Student: The target is a GlcNAc-PI de-N-acetylase from the Terrabacteria group, possibly just one domain of it: MTVADLLVVVAHPDDETLHCGGLLHRTALRGGTTVTVTLTRGGAGRTLGMCTEEDLPALREQELRRATEALGVTCAEVHDLPDGGLSDHEATGTTLVLEALRRWKPHRVVAFPPNGMNGHPDHRAAHRIALAALDRYQASPDVLLVTSTIQYTEPARPGFLDPRQVEAMRLPATLRMQVGDALEAKLRAMGHYETQARSVAKILRCYPETLLTEAFHRATG

The starting nanobody, numbered sequentially along its chain, is: QVQLVESGGGLVQAGGSLRLSCGASGTSSILNAMGWYRQASGKQRELVASIRSDGNTDYADSVKGRFTISRDNAKNTVYLQMNSLKPEDTAVYYCKAIRLKEIDIFVYWGQGTQVTVSS

The predicted pose of the binder on its target:
């Protein structure tokens, strides 16, 4: 048993790399213990012709394992809550995260912000799940919420929070990290997510700053 | 630069007691957490006990009731009182401390001190 220096709670395989890959790797480079908790296996995503829909969760878990290994993550905990259905399983998700908090006793926790970054209902549910677990957990880790310094301008998407509300709820970036010496590892981890190549390409075209700088809102102070 | 120096290790008979100390130098800030890890020959390093600046503590199940961690925030020093020692407690004991400074997490390790419990 060991204490996690950093524990990150996310919804889908790749969230940890896209939002926190630099922070995860830099913490590992400094000898810190890092843990990721991923609530789904991403089974509702596109297959890109690489596998059947039935096999996608296993493939995405393999991608997660290789990506987190490239980041130097000490332990990647993966759960099997339904992709696209986290809001219907918040009590179960809260229990899973609370068990991880009790197991790893982290000094710092990173979670999604209330707007989920982009209004995705699973990201918003993962935020509520993490905060509910933290409320029940009797220690007080340092809590960071992922955010962005870029105004949100994406078009409306079915099931997602309205884009104007996403922007209105965007948290101020109180802490920023230049990815710097962790960039090679972050890019390598992104490359392991072959099934997510379309999302990666969109990030490179539309949001390249998110590769170079990671932004957070400190919720505990 | 923060440096951690352990002391108090040694040879002791089973049933005996030892008190480990670890002092941090190179900072006036209170470290967010301090603790003790141990590594027996051929085994992975494992948590023994940790204590946060707010006084919250955690113990490995194998030492609960026998070991007590405490800290003196003014001195940035952590202590491990080890009672009712058993041969399986034989290990190198390492001090660990962390500091959260803005986005950065800094992790410090001491050089280790040997504890040997003879039967």
């Amino acid at each position: 048993m060991t204490v996690a220096d950093l524990l990150v709670v996310v919804a889908h395989p790749d969230d940890e790399t896209l939002h926190c890959g630099g922070l995860l790797h830099r913490t590992a480079l400094r000898g810190g213990t890092t843990v990721t908790v991923t609530l789904t296996r991403g089974g509702a995503g596109r297959t890109l012709g690489m596998c059947t829909e039935e096999d996608l969760p296993a493939l995405r878990e393999q991608e997660l394992r290789r990506a987190t290994e490239a980041l130097g993550v000490t332990c990647a905990e993966v759960h099997d809550l339904p992709d696209g259905g986290l809001s219907d399983h918040e009590a179960t998700g809260t229990t899973l995260v609370l068990e991880a908090l009790r197991r790893w006793k982290p000094h710092r926790v990173v979670a999604f912000p209330p707007n989920g970054m982009n209004g995705h209902p699973d990201h918003r549910a993962a935020h509520r799940i993490a905060l509910a677990a933290l409320d029940r957990y009797q220690a007080s880790p340092d809590v960071l919420l992922v955010t962005s310094t870029i105004q949100y301008t994406e078009p409306a998407r079915p099931g997602f929070l309205d884009p104007r509300q996403v922007e209105a709820m965007r948290l101020p970036a109180t802490l920023r990290m230049q990815v710097g010496d962790a960039l090679e590892a972050k890019l390598r981890a992104m490359g392991h997510y072959e099934t997510q190549a379309r999302s990666v390409a969109k990030i490179l075209r539309c949001y390249p700053e998110t590769l170079l700088t990671e932004a957070f809102h400190r919720a505990t102070g | 630069q923060v440096q951690l120096v352990e002391s108090g290790g040694g040879l002791v008979q089973a049933g005996g007691s030892l008190r480990l100390s670890c002092g941090a130098s190179g900072t006036s800030s209170i470290l967010n957490a301090m603790g003790w890890y141990r590594q027996a020959s051929g085994k992975q390093r494992e948590l023994v006990a940790s204590i946060r600046s707010d006084g919250n503590t955690d113990y490995a199940d194998s030492v609960k009731g026998r070991f007590t961690i405490s800290r003196d925030n003014a001195k940035n020093t952590v202590y491990l009182q080890m009672n009712s020692l058993k041969p399986e407690d034989t290990a190198v004991y390492y001090c660990k401390a962390i500091r959260l400074k803005e986005i950065d997490i800094f992790v410090y390790w001491g050089q280790g001190t040997q504890v040997t419990v003879s039967s």

Tutor: All structures and outcomes here are computed predictions, untested by experiment.

Student: The first round changes the binder's Lys96 to Arg, in CDR3, where the lysine forms a salt bridge with target Asp5. What happens?

Tutor: Predicted binding is improved, and this design becomes the incumbent. Arginine keeps the salt bridge, although the binder's framework Tyr37 loses some contact with target Thr2 and Val3. The longer side chain and broad guanidinium group may meet the carboxylate more comfortably.

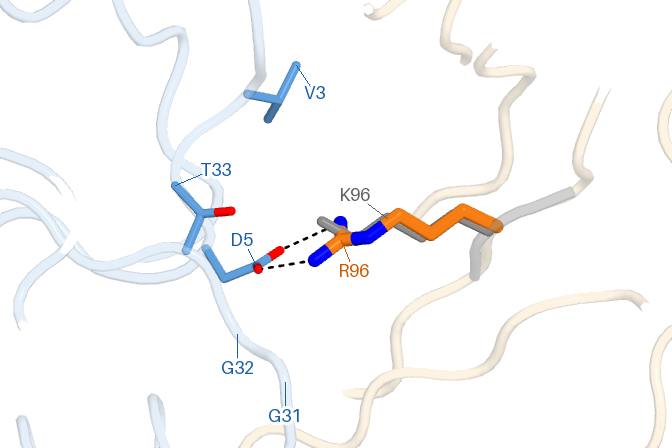
Lys96 to Arg near target Asp5 and Gly31, with the old side chain gray, the new one orange and target residues blue. These views use one predicted model apiece and draw its polar contacts as dashes; the text follows the consensus of the predictions, so the two can differ.

Student: Next, Arg96 to Lys comes with Ile98 to Trp, also in CDR3. The arginine pairs with target Asp5, and the isoleucine rests against target His107.

Tutor: The pair is strongly disfavored by the calculation. Lysine still bridges to Asp5, and tryptophan touches Asp5 and His107, while binder Glu102 loses target Leu175. Giving up arginine probably costs something, and the indole may add crowding, but its share is unknown.

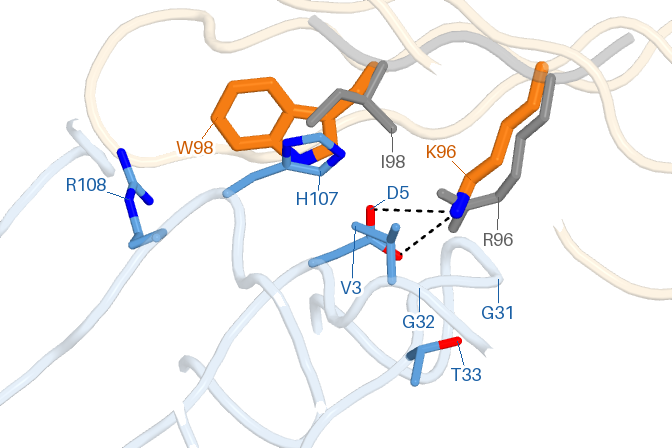
Arg96 to Lys and Ile98 to Trp, near target Asp5, His107 and Arg108.

Student: What about Val107 to Asn? This CDR3 valine lies against target Gly31.

Tutor: That is predicted to be very damaging. No reliable bound arrangement emerges, so there are no new contacts to read. Perhaps a polar amide is a poor substitute for a compact nonpolar group there.

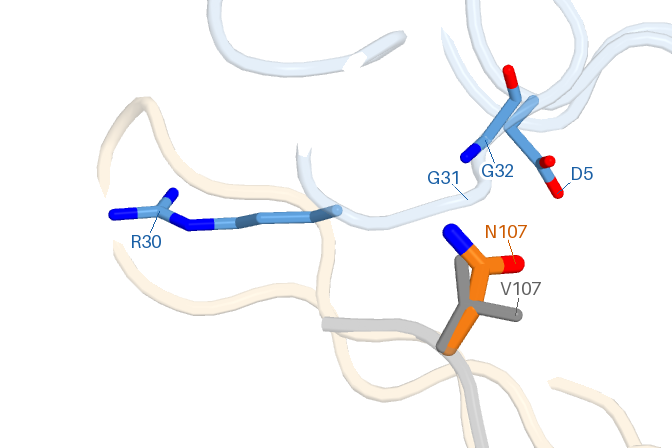
Val107 to Asn, overlaid beside target Arg30, Gly31 and Gly32.

Student: In CDR2, Arg52 hydrogen-bonds to the backbone of target Lys105. How does Arg52 to Tyr fare?

Tutor: Predicted binding is greatly reduced. Tyrosine also bonds to that backbone and adds contact with target His107, while binder Asp58 gains a salt bridge with Lys105. These contacts don't explain the loss, though arginine's charge or flexibility may matter.

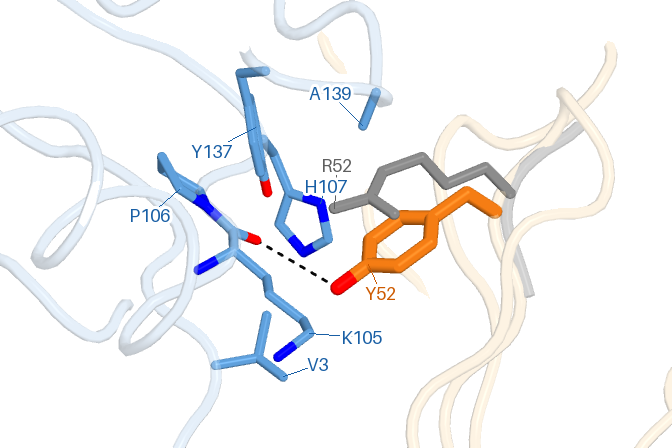
Arg52 to Tyr, near target Lys105, Pro106 and His107.

Student: Now Asn56 to Met together with Asp104 to Glu. In CDR2, Asn56 only grazes target Gln138 and Ala139; in CDR3, Asp104 lies against target Arg30 and forms a salt bridge with it.

Tutor: The calculation disfavors this combination. Methionine just brushes Ala139. Glutamate bridges to both Arg26 and Arg30 of the target, but no longer nestles against Arg30. A close fit may be worth more than extra charge pairing, although either change could be responsible.

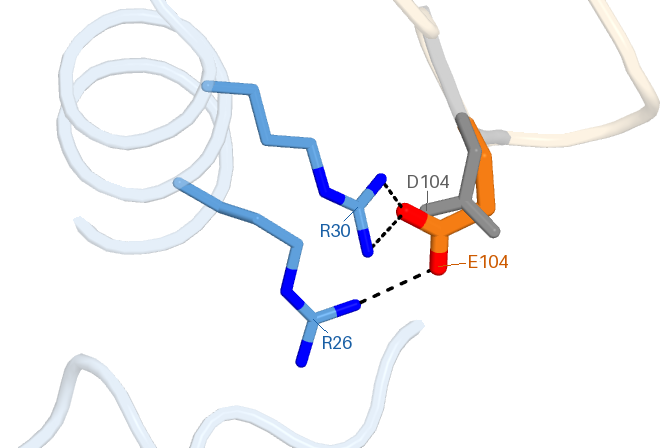
Asp104 to Glu, with target Arg26 and Arg30.

Student: Ile103 in CDR3 sits among target Leu23, Leu175, Met177 and Phe216, and its backbone hydrogen-bonds to target Arg108. What does Ile103 to Pro do?

Tutor: It is predicted to be severely damaging. The backbone bond survives, but of that hydrophobic cluster proline reaches only Met177. Neighboring binder Glu102 loses its own backbone bond to Arg108 and gains a salt bridge with target Arg218. Proline probably underfills the pocket and may distort the loop.

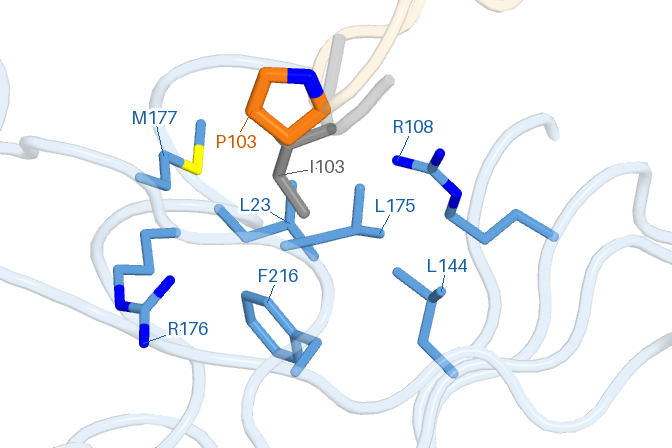
Ile103 to Pro, among target Leu23, Leu175, Met177 and Phe216.

Student: And Ile103 to Phe, in the same hydrophobic pocket?

Tutor: Predicted binding falls sharply here too. Phenylalanine keeps the backbone bond and touches target Arg176 and Met177, but loses Leu23, Leu175 and Phe216. The pocket appears to select for shape, and a flat ring seems unable to settle where the branched chain does.

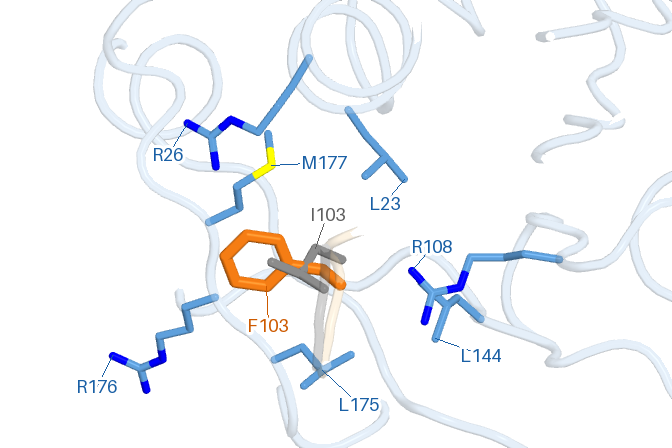
Ile103 to Phe, near target Leu23, Leu175, Arg176 and Met177.

Student: What happens with Ile98 to Val, at the position resting against target His107?

Tutor: Predicted binding is essentially unchanged, so the incumbent stays. Valine still reaches His107, suggesting that isoleucine's extra carbon contributes little.

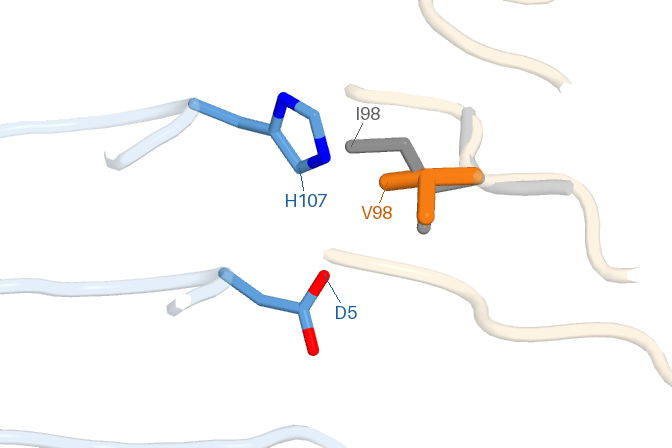
Ile98 to Val, with target Asp5 and His107.

Student: Ile98 to Asn puts a polar group at that His107 contact. How does it do?

Tutor: It is predicted to be tolerated, with no clear gain, and is not kept. Asparagine retains His107 and hydrogen-bonds to target Asp5, while binder Leu100 picks up target His107 and Arg108. The polar interaction may roughly offset the lost hydrophobic surface.

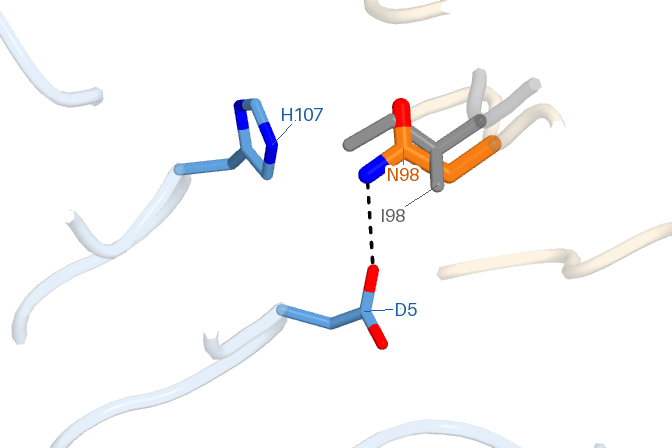
Ile98 to Asn, beside target Asp5 and His107.

Student: The next round combines Ile98 to Arg with Ile103 to Val, altering both the residue beside target His107 and the one in the hydrophobic pocket.

Tutor: This is heavily disfavored by the calculation, which finds no convincing way to dock the binder. Valine might leave the pocket partly empty, and arginine might be unwelcome near target His107 and Arg108, but the two effects can't be separated.

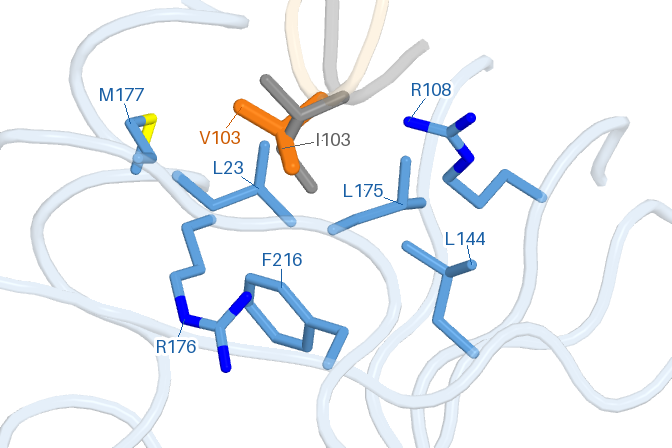
Ile103 to Val, shown with target Leu23, Leu175, Met177 and Phe216.

Student: What about Ile98 to Asn with Glu102 to Trp? Ile98 touches target His107, while Glu102, in CDR3, lies against target Leu175 and bonds through its backbone to Arg108.

Tutor: Predicted binding is much reduced, and the binder takes up a different pose. Asn98 now bonds to the backbone of target Ala219 and Gly221, and Trp102 meets target Ala132 and Asp135. Since Asn98 is tolerated alone, the tryptophan is the likelier cause, perhaps through its bulk or the lost negative charge.

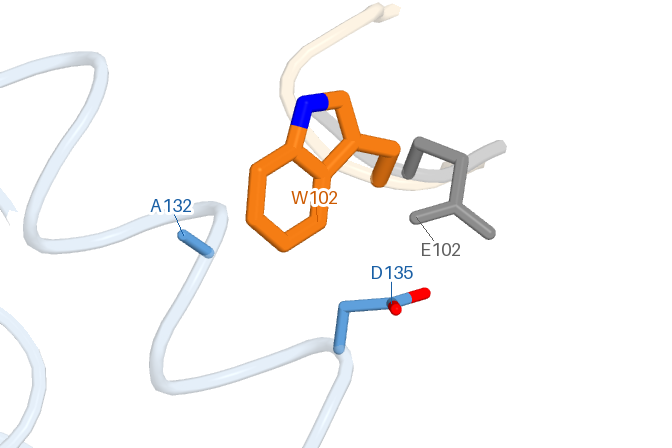
Glu102 to Trp, overlaid near target Ala132 and Asp135.

Student: Then comes Ile98 to Leu, moving the branch point of the side chain next to target His107.

Tutor: Predicted binding stays about level, and the incumbent stands. Leucine touches target Asp5 as well as His107, while binder Leu47 loses target Val3. Position 98 seems to accept various small or medium uncharged residues without rewarding any.

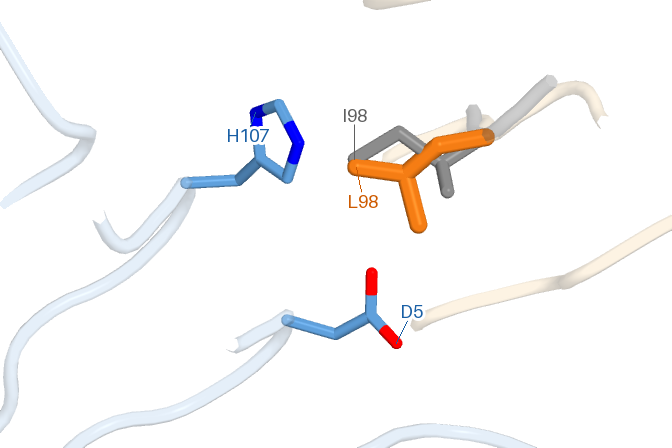
Ile98 to Leu, next to target Asp5 and His107.

Student: Ile105 in CDR3 fits against target Asp5, Thr27 and Arg108. What is the outcome of Ile105 to Arg?

Tutor: The change is predicted to be highly damaging, leaving no dependable pose. Although Asp5 could offer a charge partner, a long cation would probably crowd this site and sit uncomfortably near Arg108.

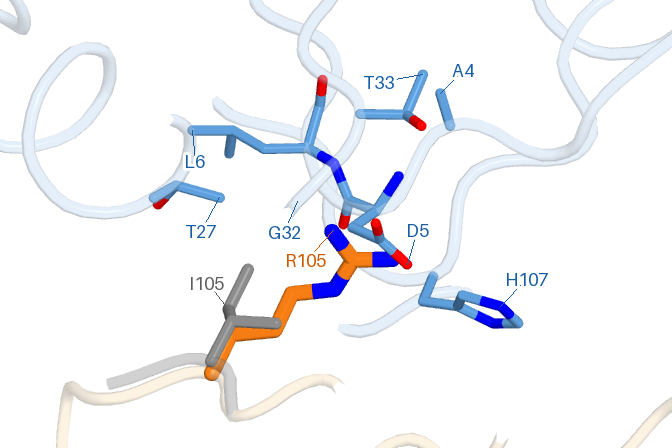
Ile105 to Arg, overlaid near target Asp5, Thr27 and His107.

Student: How about Arg96 to His with Phe106 to Leu? The arginine bridges to target Asp5, and the CDR3 phenylalanine leans on target Arg30.

Tutor: The calculation strongly disfavors them. Histidine makes only marginal contact with Asp5, whereas leucine still touches Arg30. Losing the salt bridge to a shorter, mostly neutral residue is a plausible cause, but removing the aromatic ring beside Arg30 could also contribute.

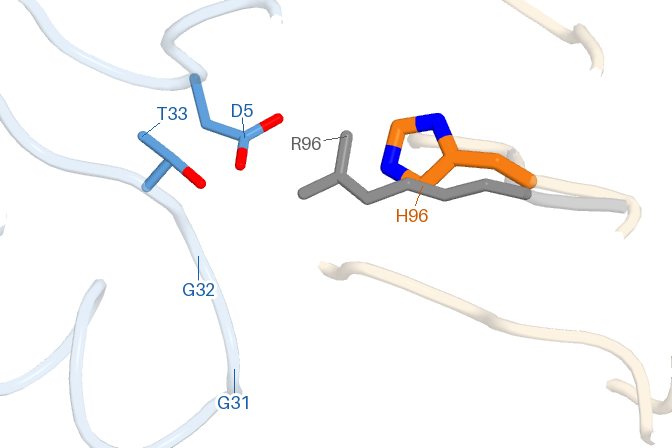
Arg96 to His, near target Asp5, Gly31 and Thr33.

Student: Back in CDR2, Asp58 lies against target Lys105. What does Asp58 to Asn do?

Tutor: It is predicted to be tolerated, without displacing the incumbent. Asparagine keeps the Lys105 contact, and binder Tyr37 again nestles against target Thr2. The negative charge appears dispensable, despite the lysine next to it.

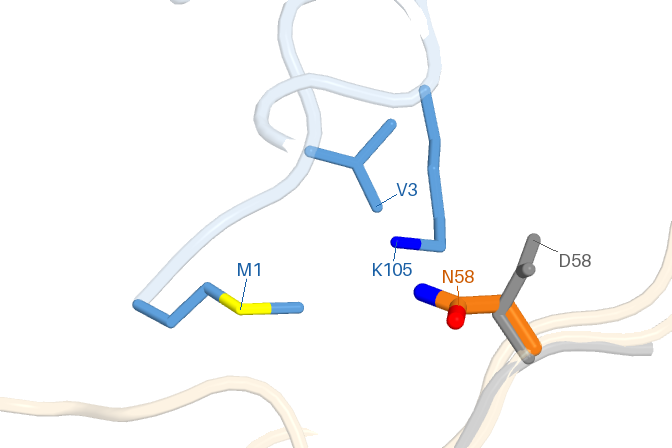
Asp58 to Asn, with target Met1, Val3 and Lys105.

Student: Now Asp58 to Val with Tyr59 to Asp. The aspartate touches target Lys105, and its CDR2 neighbor Tyr59 only skims target Met1.

Tutor: Together they are predicted to be advantageous, and this design is the new incumbent. Val58 contacts target Val3 as well as Lys105, while Asp59 has no lasting contact with the target. Binder Ala33 also gains target His107, and binder Leu47 gains Thr2. Valine may suit the nonpolar surface of Val3 and the lysine's hydrocarbon stem, but neither change appears alone, so the credit belongs to the pair.

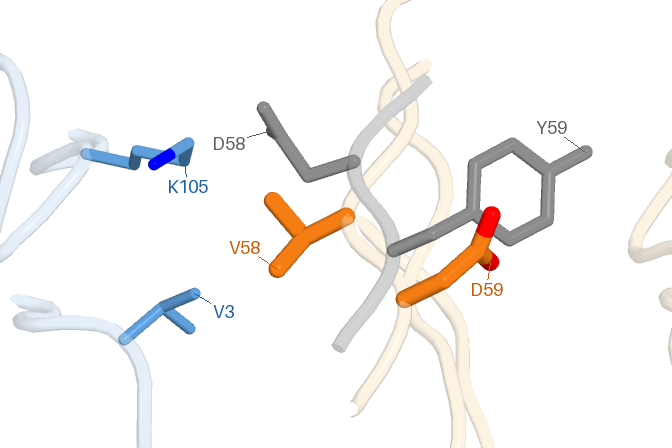
Asp58 to Val and Tyr59 to Asp, near target Val3 and Lys105.

Student: On that incumbent, what happens with Val107 to Leu, where valine meets target Gly31?

Tutor: Predicted binding is reduced. Leucine contacts target Arg30 and Gly32 instead. Binder Asp104 gains a bridge to target Arg26, but binder Ile105 loses Thr27 and Ala33 loses His107. The longer side chain may nudge the binder out of its best seating.

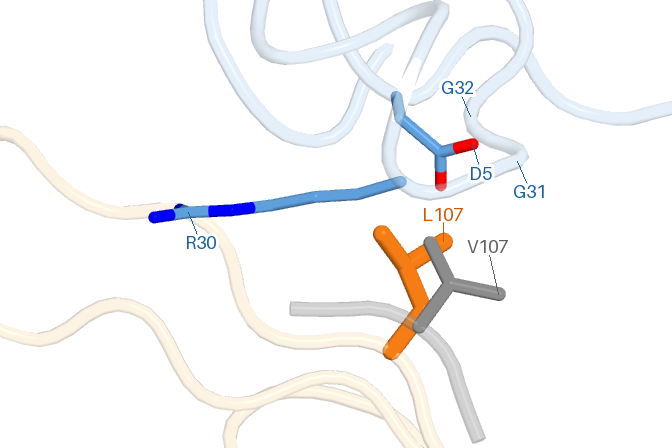
Val107 to Leu, beside target Arg30, Gly31 and Gly32.

Student: And Val107 to Phe, at the same Gly31 contact?

Tutor: This is also disfavored by the calculation. The ring spreads over target Asp5, Arg30, Gly31 and Gly32, yet binder Ile105 loses Asp5, Ala33 loses His107, and Tyr37 loses its hydrogen bond to Thr2. Added bulk seems to gain local contact at the expense of fit elsewhere. Taken with asparagine and leucine, this suggests the site prefers something both small and nonpolar.

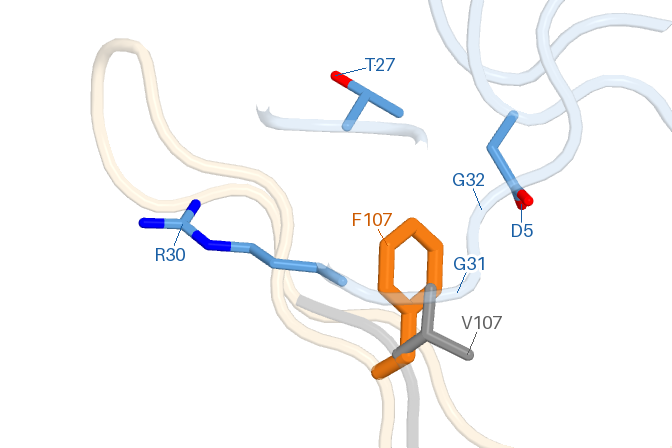
Val107 to Phe, near target Asp5, Arg30, Gly31 and Gly32.

Student: Which design comes out best overall?

Tutor: The one carrying Lys96 to Arg, Asp58 to Val and Tyr59 to Asp. Its predicted binding is greatly improved over the start, and its interface is modelled with confidence. Its sequence is: QVQLVESGGGLVQAGGSLRLSCGASGTSSILNAMGWYRQASGKQRELVASIRSDGNTVDADSVKGRFTISRDNAKNTVYLQMNSLKPEDTAVYYCRAIRLKEIDIFVYWGQGTQVTVSS

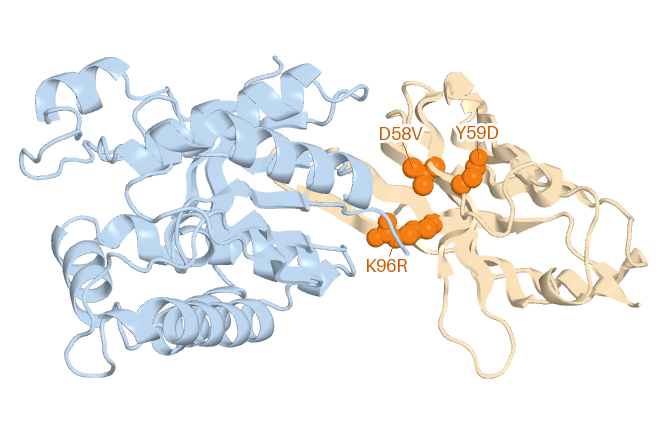
The whole final complex, with the target pale blue, the binder pale orange and side chains that differ from the start as orange spheres.

Student: So what does this target want from a binder?

Tutor: The predictions favor an interface carried mainly by CDR3. Ile103 supplies a branched hydrophobic side chain for the pocket of target Leu23, Leu175, Met177 and Phe216, and the backbone at 102 and 103 bonds to target Arg108. Compact nonpolar residues suit 105, against target Asp5, Thr27 and Arg108, and 107, against target Gly31. Arginine is preferred at 96, where in the final design it pairs with target Asp5 and bonds to the Gly31 backbone. Binder Asp104 and Phe106 attend target Arg30, though neither is changed in isolation.

In CDR2, the predictions favor arginine over tyrosine at 52, which ends up bonded to the backbone of target Ser140, and Val58 beside target Val3 and Lys105 in company with Asp59. Binder position 98 is forgiving, accepting Ile, Val, Leu or Asn.

They argue against proline or phenylalanine at 103, arginine at 105, a polar or larger residue at 107 and probably tryptophan at 102. Extra contacts often come without any predicted gain, so this surface seems to reward a close fit more than a bigger side chain.